Client: The target is a plasmid stabilization system protein from a termite gut metagenome: MVVEWSDVAKDDLKQITRYLENNWSAKVVNKFARNMDKEVDRITLFPCAFPVVHRKKDVRSCDVRRCVVSKINSIYYSVKENTILILAIIDNRQSSSPYT

The starting nanobody, numbered sequentially along its chain, is: EVQLLESGGGEVQPGGSLRLSCAASGFTVGTSQMSWYRQAPGKQREWVSVISSSGRTNYAESVKGRFTISRDNAKNTLYLQMSSLRAEDTAVYYCAKAGSVLTGDYGTYWGQGTLVTVKP

Co-folded model of the target and the binder:
Amino acid sequence: MVVEWSDVAKDDLKQITRYLENNWSAKVVNKFARNMDKEVDRITLFPCAFPVVHRKKDVRSCDVRRCVVSKINSIYYSVKENTILILAIIDNRQSSSPYT
Amino acid sequence: EVQLLESGGGEVQPGGSLRLSCAASGFTVGTSQMSWYRQAPGKQREWVSVISSSGRTNYAESVKGRFTISRDNAKNTLYLQMSSLRAEDTAVYYCAKAGSVLTGDYGTYWGQGTLVTVKP
Repeated sequence: MVVEWSDVAKDDLKQITRYLENNWSAKVVNKFARNMDKEVDRITLFPCAFPVVHRKKDVRSCDVRRCVVSKINSIYYSVKENTILILAIIDNRQSSSPYT
Repeated sequence: EVQLLESGGGEVQPGGSLRLSCAASGFTVGTSQMSWYRQAPGKQREWVSVISSSGRTNYAESVKGRFTISRDNAKNTLYLQMSSLRAEDTAVYYCAKAGSVLTGDYGTYWGQGTLVTVKP
């Protein structure tokens, strides 16, 4: 399957990596990136293995799924035909996720 | 600079076998997610197989049990061993490299393709 990254998800990654670099180290940024790449690999191998979550405003046919990464962040994605769309990367401690 | 060069395509009889190769440069195949895709004339490009960075594999249902994806990290090369070929397997086959968060490059890189023709 082809993995595509939404602009929102790319911006989410930029914000997280900038925070980690400024407040921790390049080593922590690299570990975060490796953990993200590992879970994206699992999503492409098993696109339907992770729980479906509800979408707030869009009743289109694409389910949104959540993959938890290292207890800290979640990957929100959808599967449509041969495409996996990465929708957002969200801190698990946020109380107002757009998909909950 | 990422480059992917497919080879090994050709004409084959039904039931025959071919091995496709994808020579890679500018990155390490053994630590990347790599895939094979194919596109028959007038059809959408479809996924065929994937090998993850950890070496786990998966296949489209239409090729499962007949095709095997593998890699040789010493040669930095991805392979697709195709067996029990059918007319429906006729397509241009493409090698693809997934993007990664570690490199900050989220785009998919594509090879130029190699044609496989299964003659009836």

Consultant: All the structures and changes in binding here are predictions, not measurements.

Client: What happens with Y106→A, in the binder's CDR3?

Consultant: It is expected to be a weaker binder than the start, which remains our reference, the best design so far. Y106 rests against target W5, K10 and L13, while the alanine variant cannot be placed reliably. A methyl group is probably too small to cover that patch.

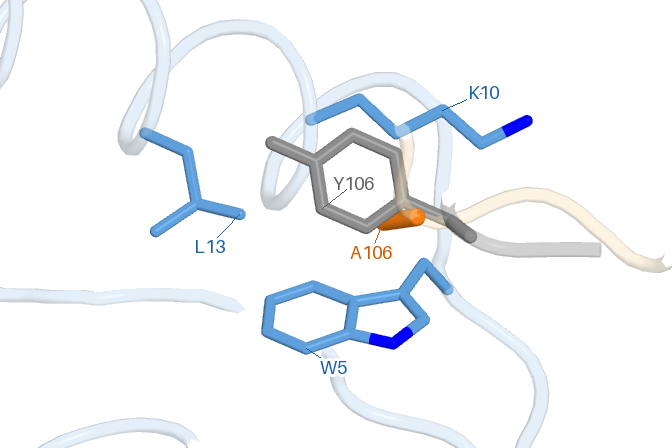
Y106→A is shown with the old side chain in gray, the new one in orange, and target W5, K10 and L13 in blue. Each close-up shows one of several predicted models, with close polar atoms joined by dashes; the text goes by what most predictions agree on, which may be fewer bonds.

Client: And Y106→L?

Consultant: That is expected to be a much stronger binder, and it becomes the reference. Leucine gives up target K10 but keeps W5 and L13, and may fit that hydrophobic pair better than tyrosine's ring does. Nearby, binder S100 gains a hydrogen bond to target D37, while binder V101 stops packing against it.

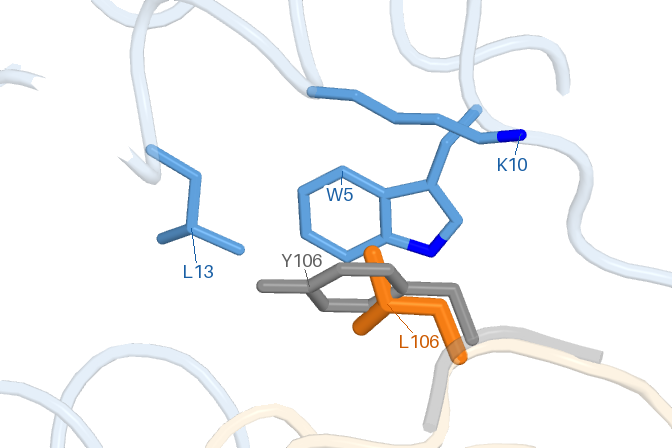
Y106→L is shown beside target W5, K10 and L13.

Client: What about S53→G + L106→W, in CDR2 and CDR3?

Consultant: Expect a much weaker binder. In the reference, S53 hydrogen-bonds to target D41 and L106 meets target W5 and L13; the variant has no dependable bound model. Losing the hydroxyl or adding a bulky ring could be responsible, but this trial cannot separate them.

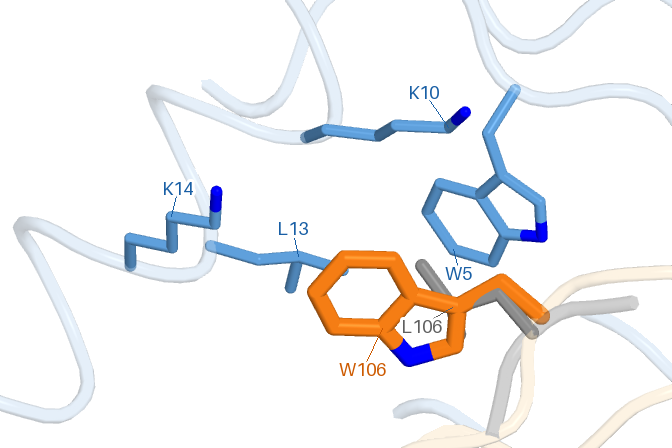
L106→W is shown with target W5, K10, L13 and K14.

Client: How does Q33→I fare in CDR1?

Consultant: It is expected to give a stronger binder, so the reference now carries I33 and L106. Glutamine touches and hydrogen-bonds to target T44, whereas isoleucine lies across V40, D41 and T44. Wider nonpolar coverage seems to outweigh the lost bond. Binder framework residues Y37 and W47 also pick up target N82.

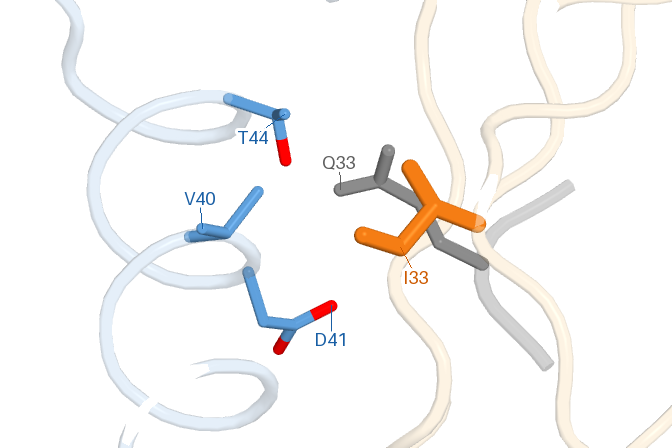
Q33→I appears with target V40, D41 and T44.

Client: What does R56→I do in CDR2?

Consultant: A weaker binder is expected. Arginine reaches target L45 and F46, but isoleucine reaches only L45. The binder also loses contacts with target V40 and N82, so the cost may not be purely local.

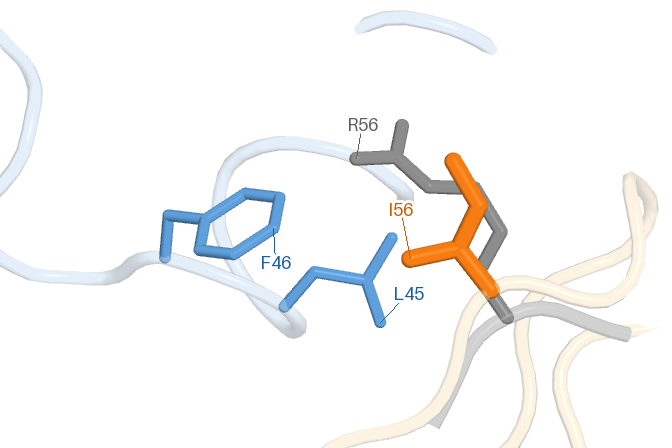
R56→I is drawn beside target L45 and F46.

Client: And A98→Y, in CDR3?

Consultant: This variant is expected to be a much weaker binder. Alanine has no lasting target contact, while tyrosine meets target M1, V3 and T44 and hydrogen-bonds to M1's backbone. However, the binder's hydrogen bonds to target N82 disappear, suggesting that the ring displaces its neighbours.

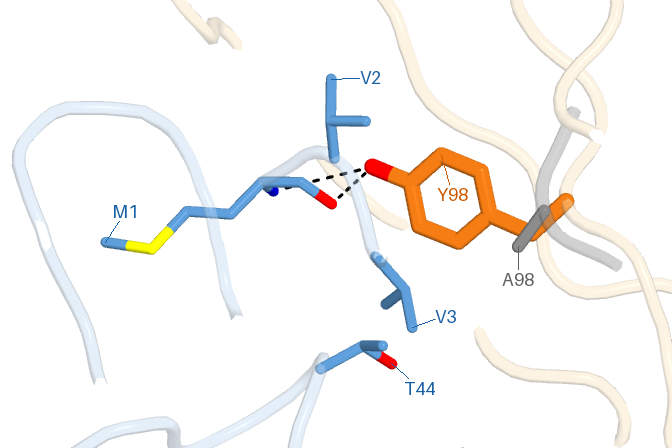
A98→Y is shown with target M1, V2, V3 and T44.

Client: What about A96→W, in the same loop?

Consultant: The expectation is a weaker binder. Alanine only grazes target V2, and tryptophan packs against V2 and V3. Yet binder T108 loses its packing on V2, and Y37 and W47 lose contacts with target N82. The added bulk appears to compete with existing interactions.

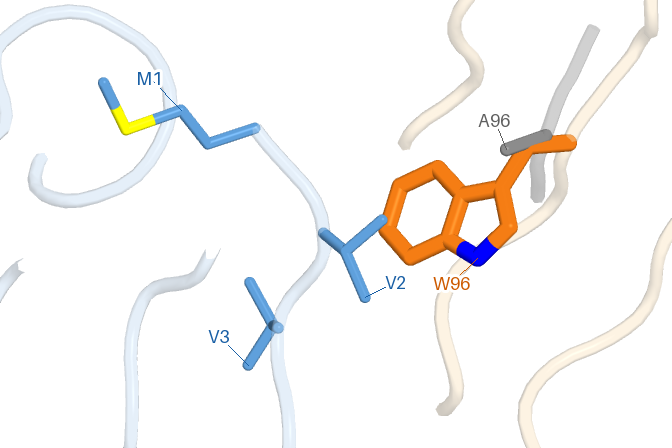
A96→W appears beside target M1, V2 and V3.

Client: Suppose the edits are S53→G + A98→Y?

Consultant: Together they are expected to make a much weaker binder. Glycine keeps the backbone hydrogen bond to target D41 but lacks serine's side-chain bond. Tyrosine reaches target M1, V3 and T44, while binder I33 loses T44. A98→Y alone already carries a large penalty, so glycine's share is unclear.

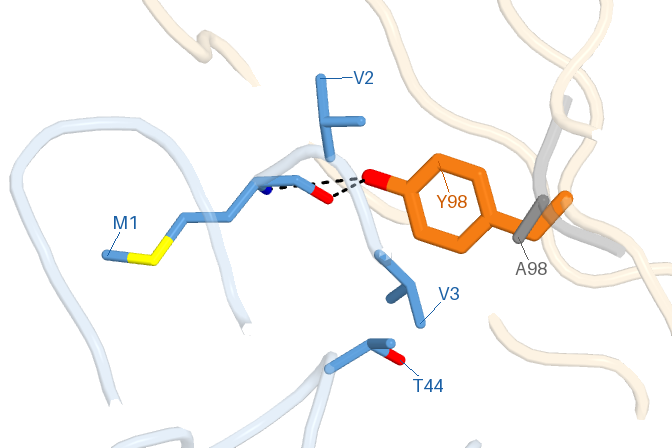
A98→Y is drawn with target M1, V2, V3 and T44.

Client: How about S52→D, in CDR2?

Consultant: That one is expected to be a weaker binder. Serine hydrogen-bonds to target D41 and touches L45. Aspartate keeps L45 but replaces the bond with a negative charge close to D41, which probably repels it.

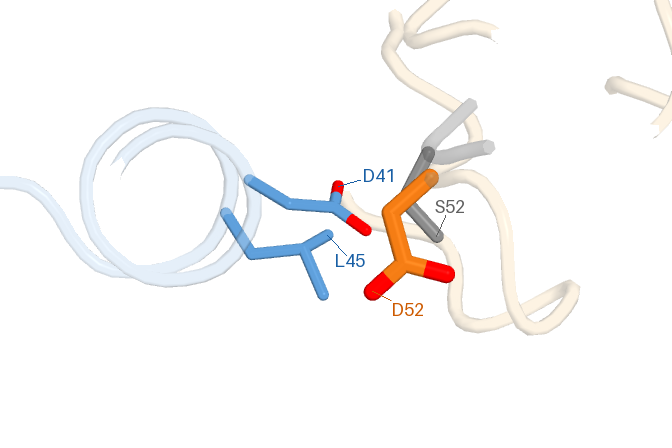
S52→D is shown beside target D41 and L45.

Client: What comes of V50→M, also in CDR2?

Consultant: A much weaker binder is the prediction. Valine sits against target T44, and with methionine the docking becomes uncertain. The longer side chain may not fit, though there are no trustworthy new contacts to confirm that.

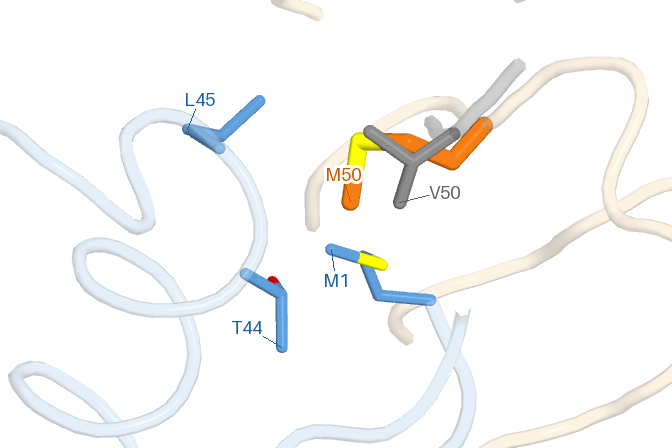
V50→M appears with target M1, T44 and L45.

Client: And V50→T?

Consultant: Threonine is expected to make a weaker binder. It trades packing on target T44 for a hydrogen bond to the backbone of target M1, and binder I33 loses target V40. Since threonine is about valine's size, the position seems to prefer a nonpolar group.

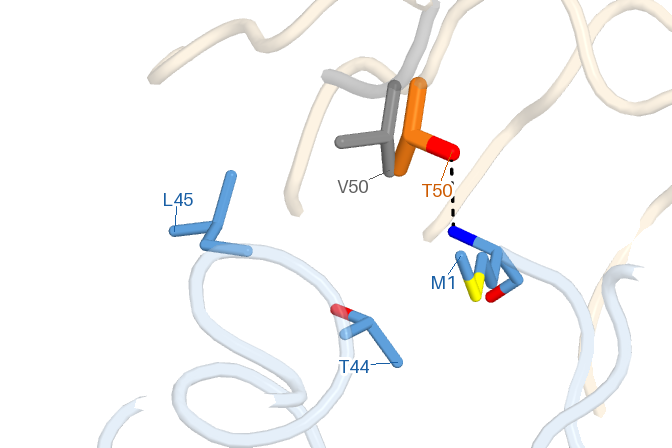
V50→T appears with target M1, T44 and L45.

Client: What does T108→G do in CDR3?

Consultant: It is expected to be a much weaker binder. Threonine lies against target V2 and hydrogen-bonds to the backbone of V3, both in a strand. Glycine maintains neither interaction and may also loosen the loop.

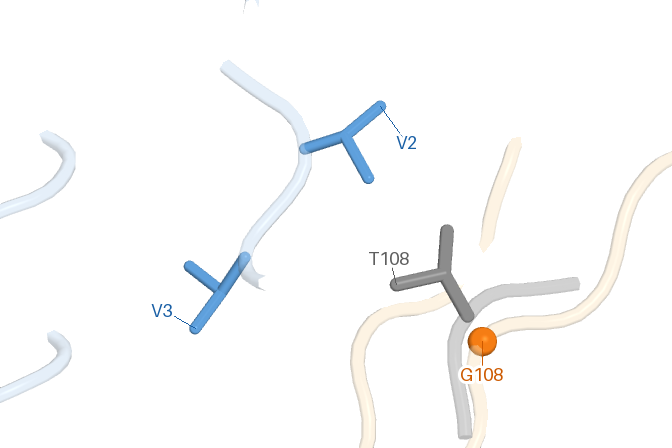
T108→G is drawn beside target V2 and V3.

Client: And T108→W?

Consultant: Here too, expect a much weaker binder. Tryptophan covers target M1, V2 and V3 but loses the bond to V3, and binder I33 comes away from target V40 and T44. Both replacements suggest that threonine's compact shape and hydroxyl suit this strand.

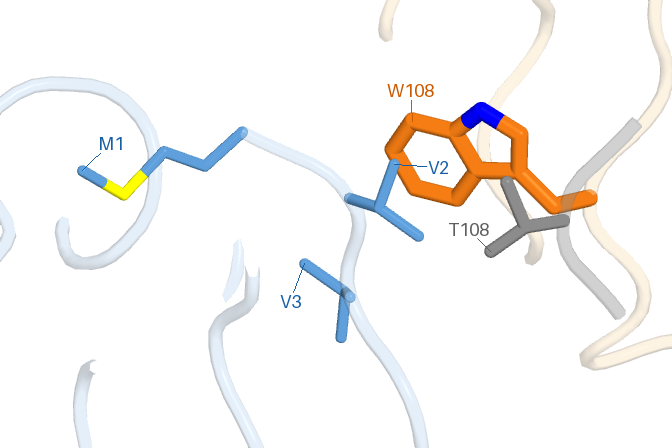
T108→W is drawn beside target M1, V2 and V3.

Client: How does L102→Q fare, elsewhere in CDR3?

Consultant: It is expected to bind about as well as the reference, which keeps leucine. L102 touches N30, A33 and R34 on a target helix, and its backbone hydrogen-bonds to D37. Glutamine loses N30 but adds packing and another hydrogen bond at D37, apparently an even exchange.

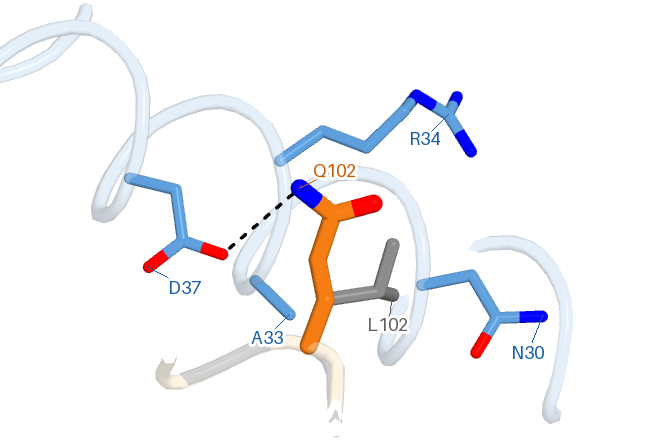
L102→Q is shown with target N30, A33, R34 and D37.

Client: What about S52→D + L106→Y?

Consultant: The pair is expected to yield a much weaker binder. It replaces the serine bonded to target D41 and the leucine on target W5 and L13, and no reliable complex emerges. Both incoming residues are disfavoured in earlier single comparisons, so both plausibly contribute.

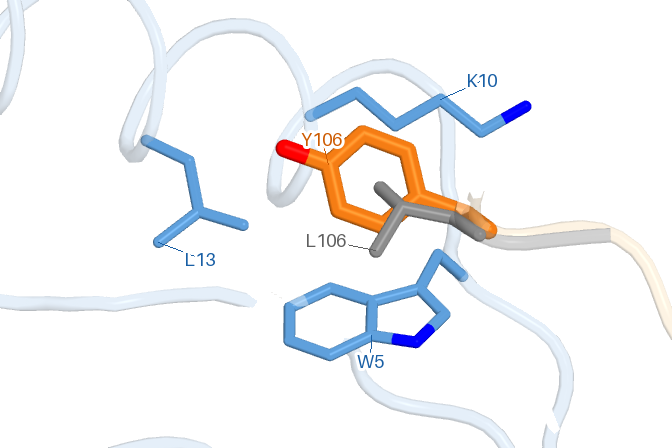
L106→Y appears beside target W5, K10 and L13.

Client: And I33→L + R56→I?

Consultant: This is expected to be a stronger binder, and both edits enter the reference. L33 keeps target D41 and T44 but loses V40; I56 keeps target L45 but loses F46. Binder Y37 shifts a hydrogen bond from target N82 to M1, and the backbone of binder R45 takes over from W47 at N82. Because R56→I alone is unfavourable, the gain points to L33, at least alongside I56. The contacts do not readily explain why.

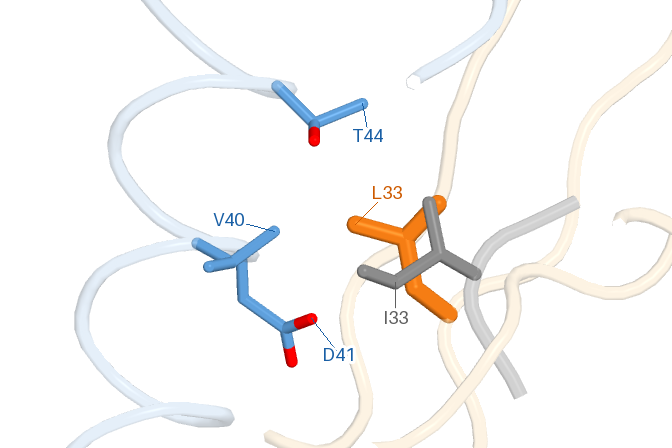
I33→L is shown with target V40, D41 and T44.

Client: What happens with L102→E?

Consultant: A much weaker binder is expected. Glutamate retains target R34 and the backbone bond to D37, but loses N30 and A33 and brings a negative charge near D37. The similarly sized, neutral glutamine is tolerated in the previous reference, so repulsion is the likely cause.

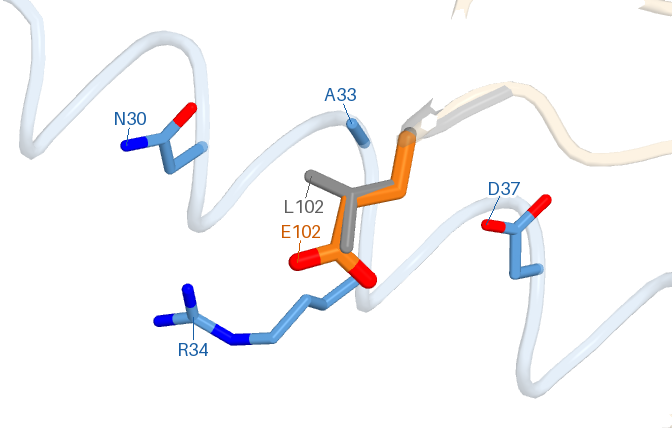
L102→E is shown with target N30, A33, R34 and D37.

Client: Which design ranks highest overall?

Consultant: The one carrying Q33→L + R56→I + Y106→L. It is expected to be a much stronger binder than the start, and its interface is modelled with confidence. Its sequence is: EVQLLESGGGEVQPGGSLRLSCAASGFTVGTSLMSWYRQAPGKQREWVSVISSSGITNYAESVKGRFTISRDNAKNTLYLQMSSLRAEDTAVYYCAKAGSVLTGDLGTYWGQGTLVTVKP

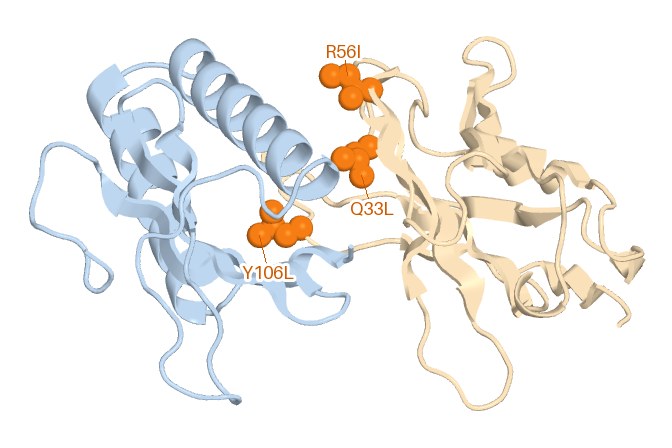
The final complex shows the target in pale blue and the binder in pale orange, with side chains that differ from the start as orange spheres.

Client: So what does this target want from a binder?

Consultant: The predictions favour moderately sized aliphatic side chains on its hydrophobic patches. The clearest case is leucine at binder position 106, which shares target W5 and L13 with binder V101. They also favour valine at 50 and an aliphatic residue at 33, over target D41 and T44. Isoleucine at 56, on target L45, is supported only together with L33.

Around the target's acidic D37 and D41, they favour neutral partners: binder serines at 52 and 53, and leucine or glutamine at 102, whose backbone bonds to D37. At the target's N-terminal end, they favour binder T108, with framework Y37, W47 and W110 supplying contacts that no trial tests directly.

They argue against negative charge at binder positions 52 and 102, large rings at 96, 98, 106 and 108, and stripping back the side chain at 106 or 108. An added contact seems to be worth little when it costs the ones around it.